# Mutating a nanobody against a PPC domain protein

The target is a PPC domain-containing protein from Bdellovibrionota.

Target sequence: MMQVQKGEKGWSVRLDIDEPLFGSLEKIAFENNWKSGFIWGLGALKNCELGFYHLHQKTYDRKMFKDEAELLALTGNLAMLEGKPFFHLHAVLGGSDFKCFGGHLFMADVAVTCELFFSEQNIPASRVDNPIIGLKHLDFCGIK

Starting nanobody, numbered sequentially rather than by an antibody scheme: EVQLVESGGGLVQAGGSLRLSCVASGIIVSKSYLAWYRQPPGNERDWVATIQGKVTIEADSVKGRFTVSRDNAKNTLYLQMNSLEPEDTATYYCWDYPNDIWGQGTLVTVSS

Every structure and outcome here reflects how a structure prediction model sees the interface, and none is a lab measurement.

## CDR1 and its neighbouring loops

The first variant, Y33F in the nanobody's CDR1, scores below the starting design, which serves as the baseline. Y33 rests against target helix residues F22 and E26 and hydrogen bonds to the target's E26 and K84. Phenylalanine keeps the packing but has no hydroxyl to make those bonds. New contacts from the nanobody's Y37 and W95 around target L81 do not make up the difference, which suggests that the polar tip of Y33 is useful.

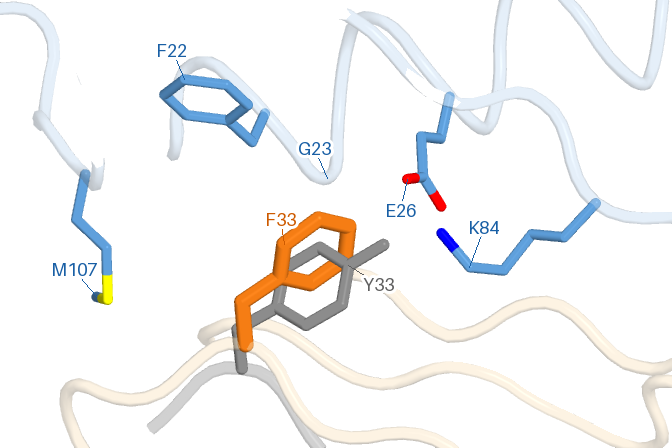
Y33F among target F22, E26 and K84, with the old side chain in gray, the new one in orange and target residues in blue. The close-ups each come from a single predicted structure, whose polar contacts are dashed; some don't hold up in repeat predictions, and the text doesn't count them.

V55F/P98D changes CDR2 and CDR3 together, and is predicted to destabilize the complex severely. In the baseline, V55 fits against target P20, G23 and K27, while P98 touches target M107 and bonds through its backbone to target R62. The variant has no reliable placement on the target, so its contacts are unknown. Phenylalanine may be too bulky for the valine's spot, or aspartate may suit its surroundings poorly, but the two effects cannot be separated.

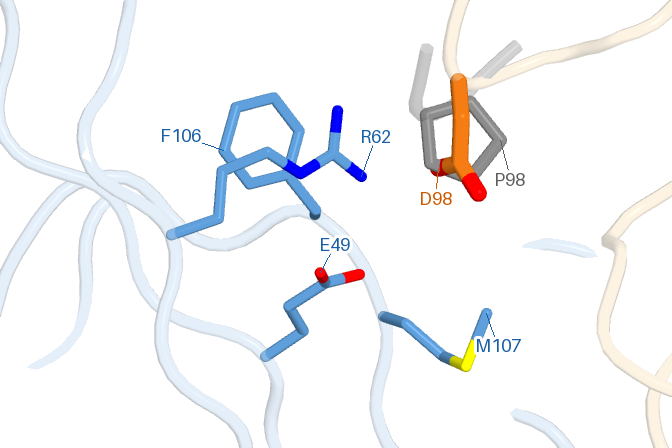
P98D beside target E49, R62, F106 and M107.

With Q52L/Y97E, predicted affinity decreases sharply. The nanobody's Q52 lies against target P20 and hydrogen bonds to the backbone of target G23, and its Y97 leans on target F86. Leucine cannot make that hydrogen bond, and glutamate puts a charge where aromatic rings met. Either could explain why the model no longer settles on a binding mode.

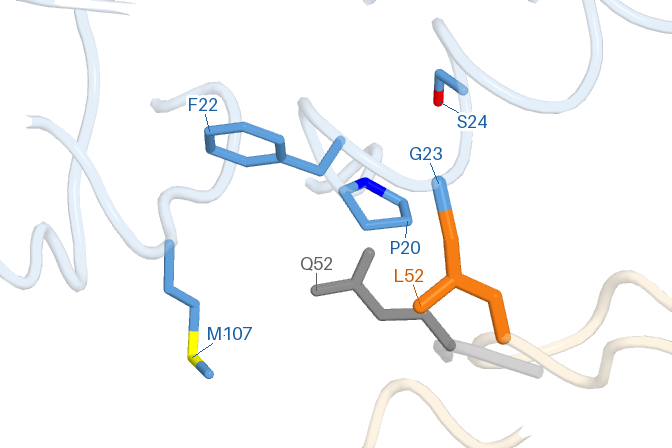
Q52L near target P20, F22, G23 and S24.

Y33T, on its own, comes out far behind in the prediction, with no trustworthy structure for the complex. Threonine has a hydroxyl, as tyrosine does, but holds it close to the backbone. It probably gives up the ring's packing against target F22 while also falling short of target E26.

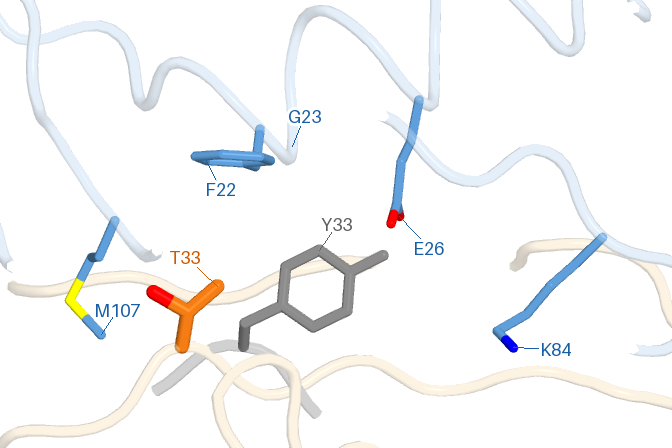
Y33T with target F22, E26 and K84.

## CDR2 along the target helix

Q52V/I57E is expected to hurt badly, so the starting design remains the baseline. The nanobody's I57 lies across E26, K27 and F30 on the target helix. A glutamate there would replace a hydrophobic contact and bring negative charge toward target E26, while valine at 52 would forfeit the bond to target G23. Both explanations are inferences, since the model cannot dock this variant convincingly.

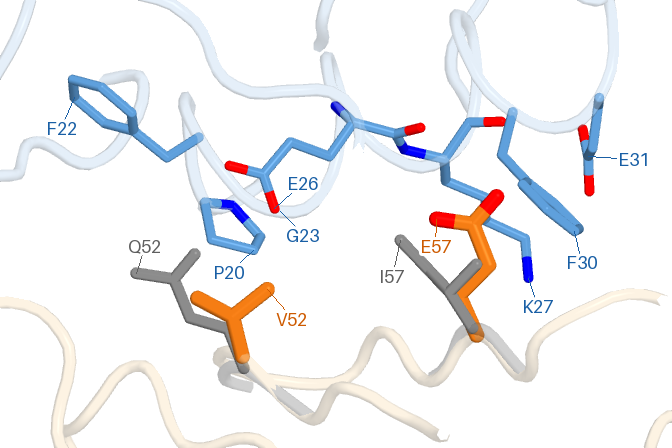
Q52V/I57E laid onto the baseline's pose, near target P20, G23, E26, K27 and F30.

Q52D/A59T is predicted to stabilize the complex, and both mutations enter the baseline. D52 keeps the contact with target P20 and a hydrogen bond to the target's G23 backbone, and now nestles against G23 too. Nanobody position 59 only grazes target F30, before and after. The visible change is therefore at 52, where a short, negative side chain may suit the start of a helix, with its exposed backbone NH groups. Still, neither mutation is tested alone.

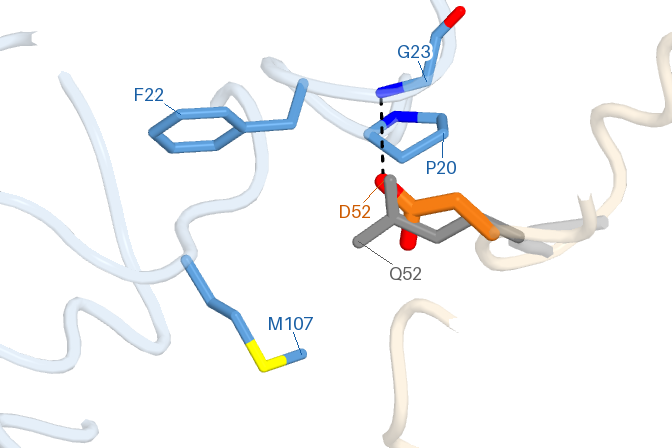
Q52D next to target P20, F22 and G23.

## CDR3 and CDR1 around target M107

P98L scores far below this new baseline. The proline sits against target strand residues F106 and M107, with its backbone bonded to target R62. With leucine, the nanobody's position becomes uncertain. Proline restricts the shape of a loop, and this version of CDR3 may depend on that restraint, though there are no new contacts to confirm it.

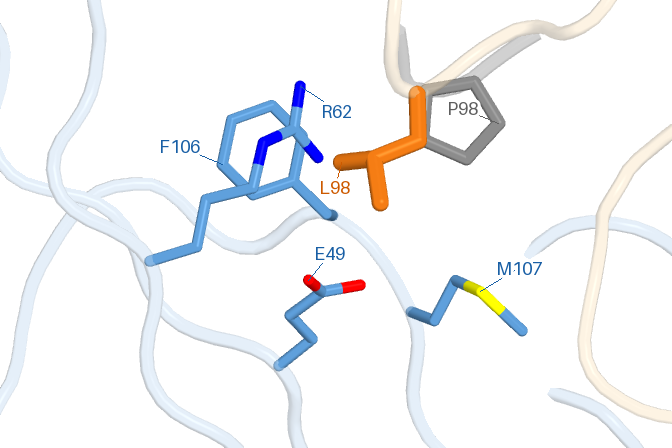
P98L superimposed on the baseline's pose, with target E49, R62, F106 and M107.

Predicted affinity decreases with T56V/P98K, and the pair is dropped. K98 keeps the backbone bond to target R62 and forms a salt bridge with target E49, but loses the proline's packing against target F106 and M107. In CDR2, V56 only brushes target K27, where T56 made a backbone hydrogen bond. The salt bridge apparently does not repay these losses, though either mutation could be responsible.

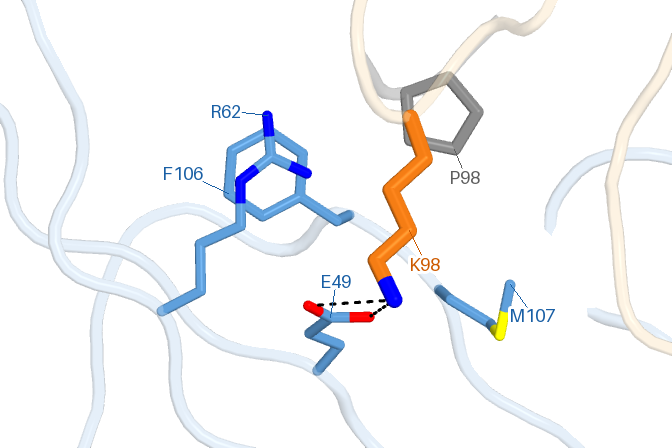
P98K among target E49, R62, F106 and M107.

S32M, in CDR1, comes out ahead in the prediction and is carried forward. Serine and methionine both make only glancing contact with target M107, so direct packing does not explain the gain. The differences appear elsewhere: the nanobody's K31 forms a salt bridge with target D109, and its framework residues Y37 and W47 pick up contacts with target K84 and P85, respectively. The mutation may subtly shift how the nanobody sits.

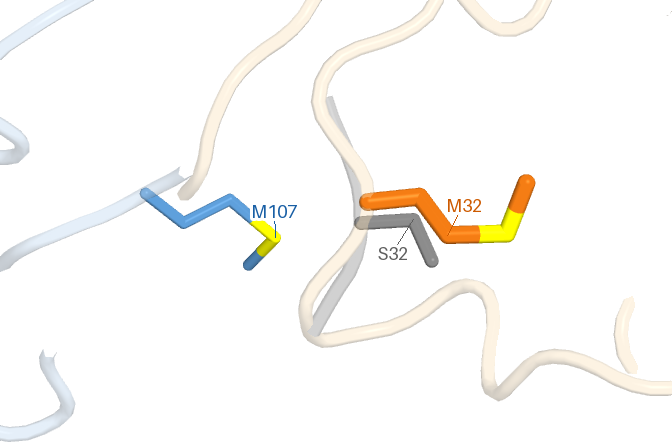
S32M and target M107.

Y97K is expected to help, and it joins the baseline. The tyrosine's contact with target F86 gives way to a lysine that lies along target M107 and hydrogen bonds to the backbone of target F106. Lysine seems suited to this strand, offering a flexible hydrocarbon stem for packing and an amine for a backbone carbonyl. Elsewhere, nanobody Y33 gains contact with target M107 and nanobody D60 with target F30. The recently gained Y37 and W47 contacts disappear, as does a bond from Y37 to the target's L81 backbone.

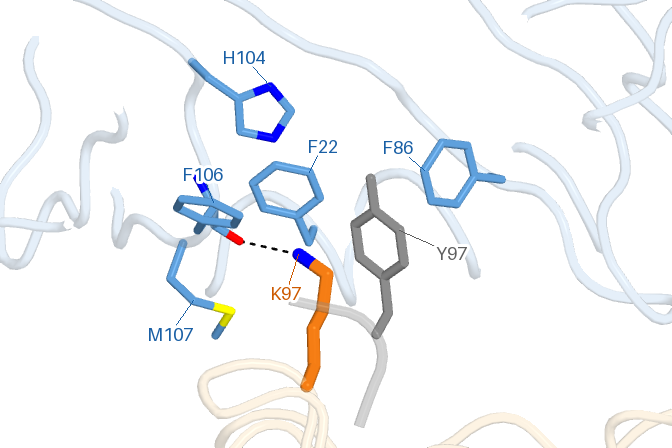
Y97K surrounded by target F22, F86, F106 and M107.

M32S/P98L restores the original serine and revisits leucine at 98. Predicted affinity increases, making this the baseline. Position 32 has no lasting contact with the target on either side of the change. L98 keeps the backbone bond to target R62 and the contact with target M107, and also reaches target E49.

The pairing hides each mutation's share of the gain, but another comparison is informative. This design differs from the earlier P98L variant, which fared so poorly, only in having lysine instead of tyrosine at 97. The value of leucine thus appears to depend on its neighbour. Perhaps K97, by bonding to the target backbone, steadies the loop enough that proline is no longer needed.

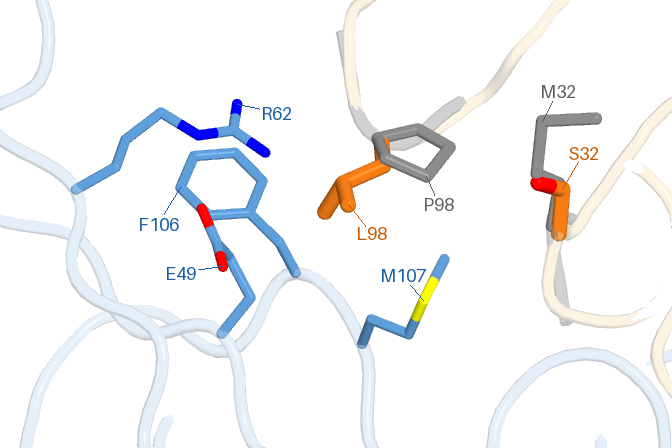
M32S/P98L with target E49, R62, F106 and M107.

## CDR1 and CDR2 at the start of the helix

Y33N scores about level with the baseline, and tyrosine stays. Asparagine gives up the ring's packing and the bond to target K84, but retains a hydrogen bond to target E26. Small adjustments follow: the nanobody's W47, T59 and L98 gain contacts with target P85, F30 and F106, respectively, while its K97 loses the bond to the F106 backbone. Together with Y33F and Y33T, this suggests that reaching target E26 with a polar group matters more than having a ring, although those variants were made on a different baseline.

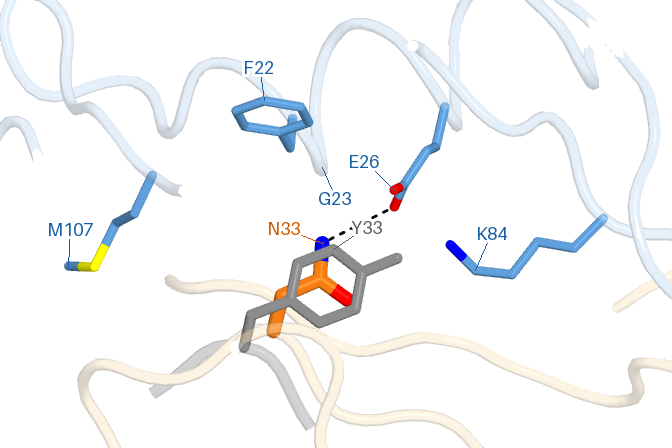
Y33N near target F22, E26 and K84.

D52N is predicted to destabilize the complex greatly. Aspartate fits against target P20 and G23 and bonds to the G23 backbone, whereas the similarly sized asparagine leaves the model without a dependable arrangement. A short side chain may need to be a strong, charged hydrogen bond acceptor here. Charge cannot be the whole story, because the longer, neutral glutamine of the starting design also bonds to target G23.

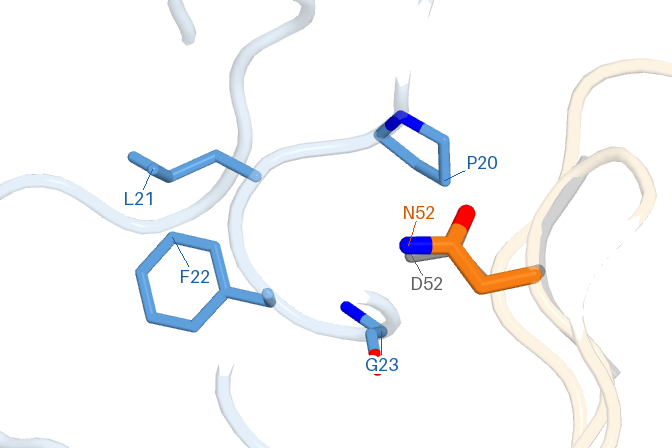
D52N laid onto the baseline's pose, beside target P20, L21, F22 and G23.

D52V/K97N falls far behind in the prediction and is also set aside. In the baseline, D52 bonds to the backbone of target G23, while K97 touches target F22 and bonds to the backbone of target F106. Valine has no polar group, and asparagine is probably too short to stand in for lysine. With no credible structure to inspect, the loss cannot be assigned to either one.

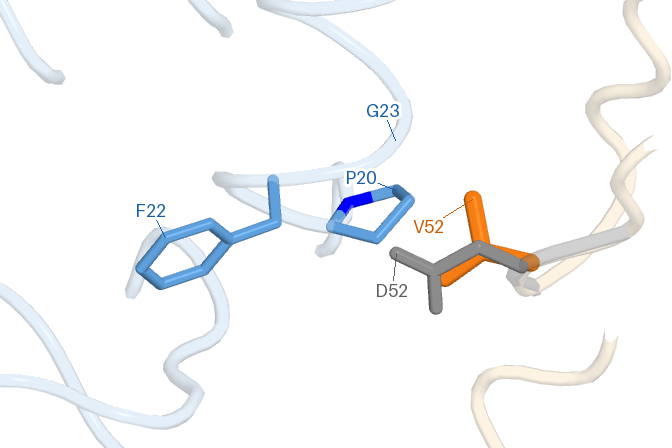
D52V placed on the baseline's pose, with target P20, F22 and G23.

## CDR3 beside target E49

L98E leaves predicted affinity essentially unchanged, so leucine is retained. Glutamate loses the contact with target M107 and sits against target E49 despite their like charges, while the backbone bond to target R62 persists. The contacts do not explain why this costs so little. With K97 in place, the backbone of nanobody residue 98 may matter more than its side chain.

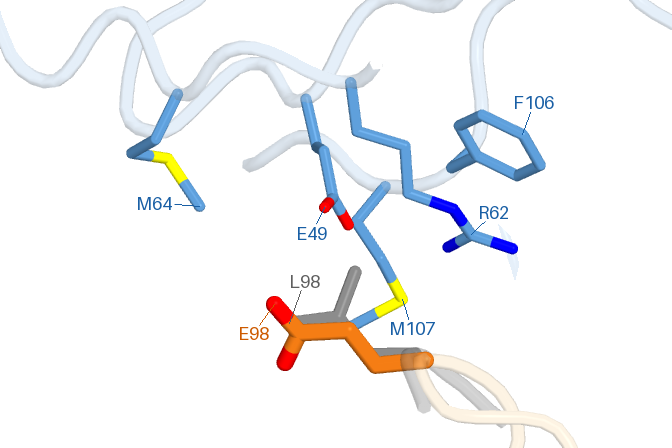
L98E among target E49, R62, M64 and M107.

## The whole interface

The best design is the one produced by M32S/P98L. Relative to the starting nanobody it carries Q52D/A59T/Y97K/P98L, and it scores far above that start, with a confidently predicted interface.

Final sequence: EVQLVESGGGLVQAGGSLRLSCVASGIIVSKSYLAWYRQPPGNERDWVATIDGKVTIETDSVKGRFTVSRDNAKNTLYLQMNSLEPEDTATYYCWDKLNDIWGQGTLVTVSS

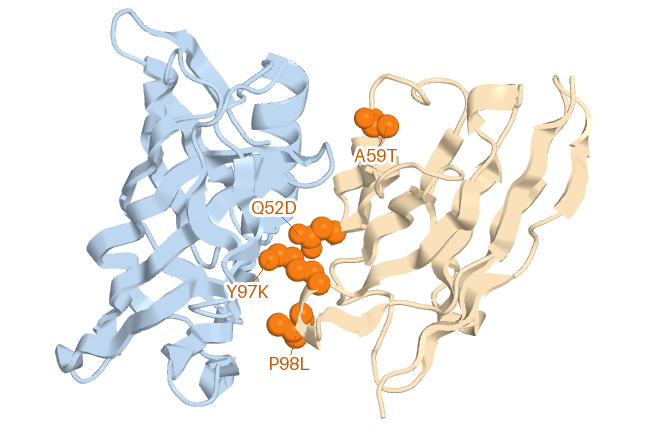
The final complex, with the target in pale blue, the nanobody in pale orange and the side chains that differ from the start as orange spheres.

The predictions favor a binder that covers the target helix with hydrophobic side chains and places polar groups precisely around them. The nanobody's V55 and I57 provide that cover, from target P20 to F30. Position 52 does best with aspartate bonded to the target's G23 backbone. Position 33 appears to need a hydrogen bond donor that reaches target E26, such as tyrosine or, in the final background, asparagine.

In CDR3, the predictions prefer lysine to tyrosine at 97, where it bonds to the target's F106 backbone. Position 98 contributes a backbone bond to target R62 and, beside K97, accepts leucine or glutamate about equally. The framework also takes part, although no variant tests it: the nanobody's Y37 and R45 engage target E82, its W47 lies against target F30, G83 and K84, and its D60 touches target F30.

The clearest things to avoid, by these predictions, are phenylalanine or threonine at 33, asparagine at 52, and leucine at 98 while 97 is still tyrosine. Hydrophobic residues at 52, phenylalanine at 55, valine at 56, glutamate at 57, glutamate or asparagine at 97, and aspartate or lysine at 98 are also suspect, but each appears only alongside another mutation.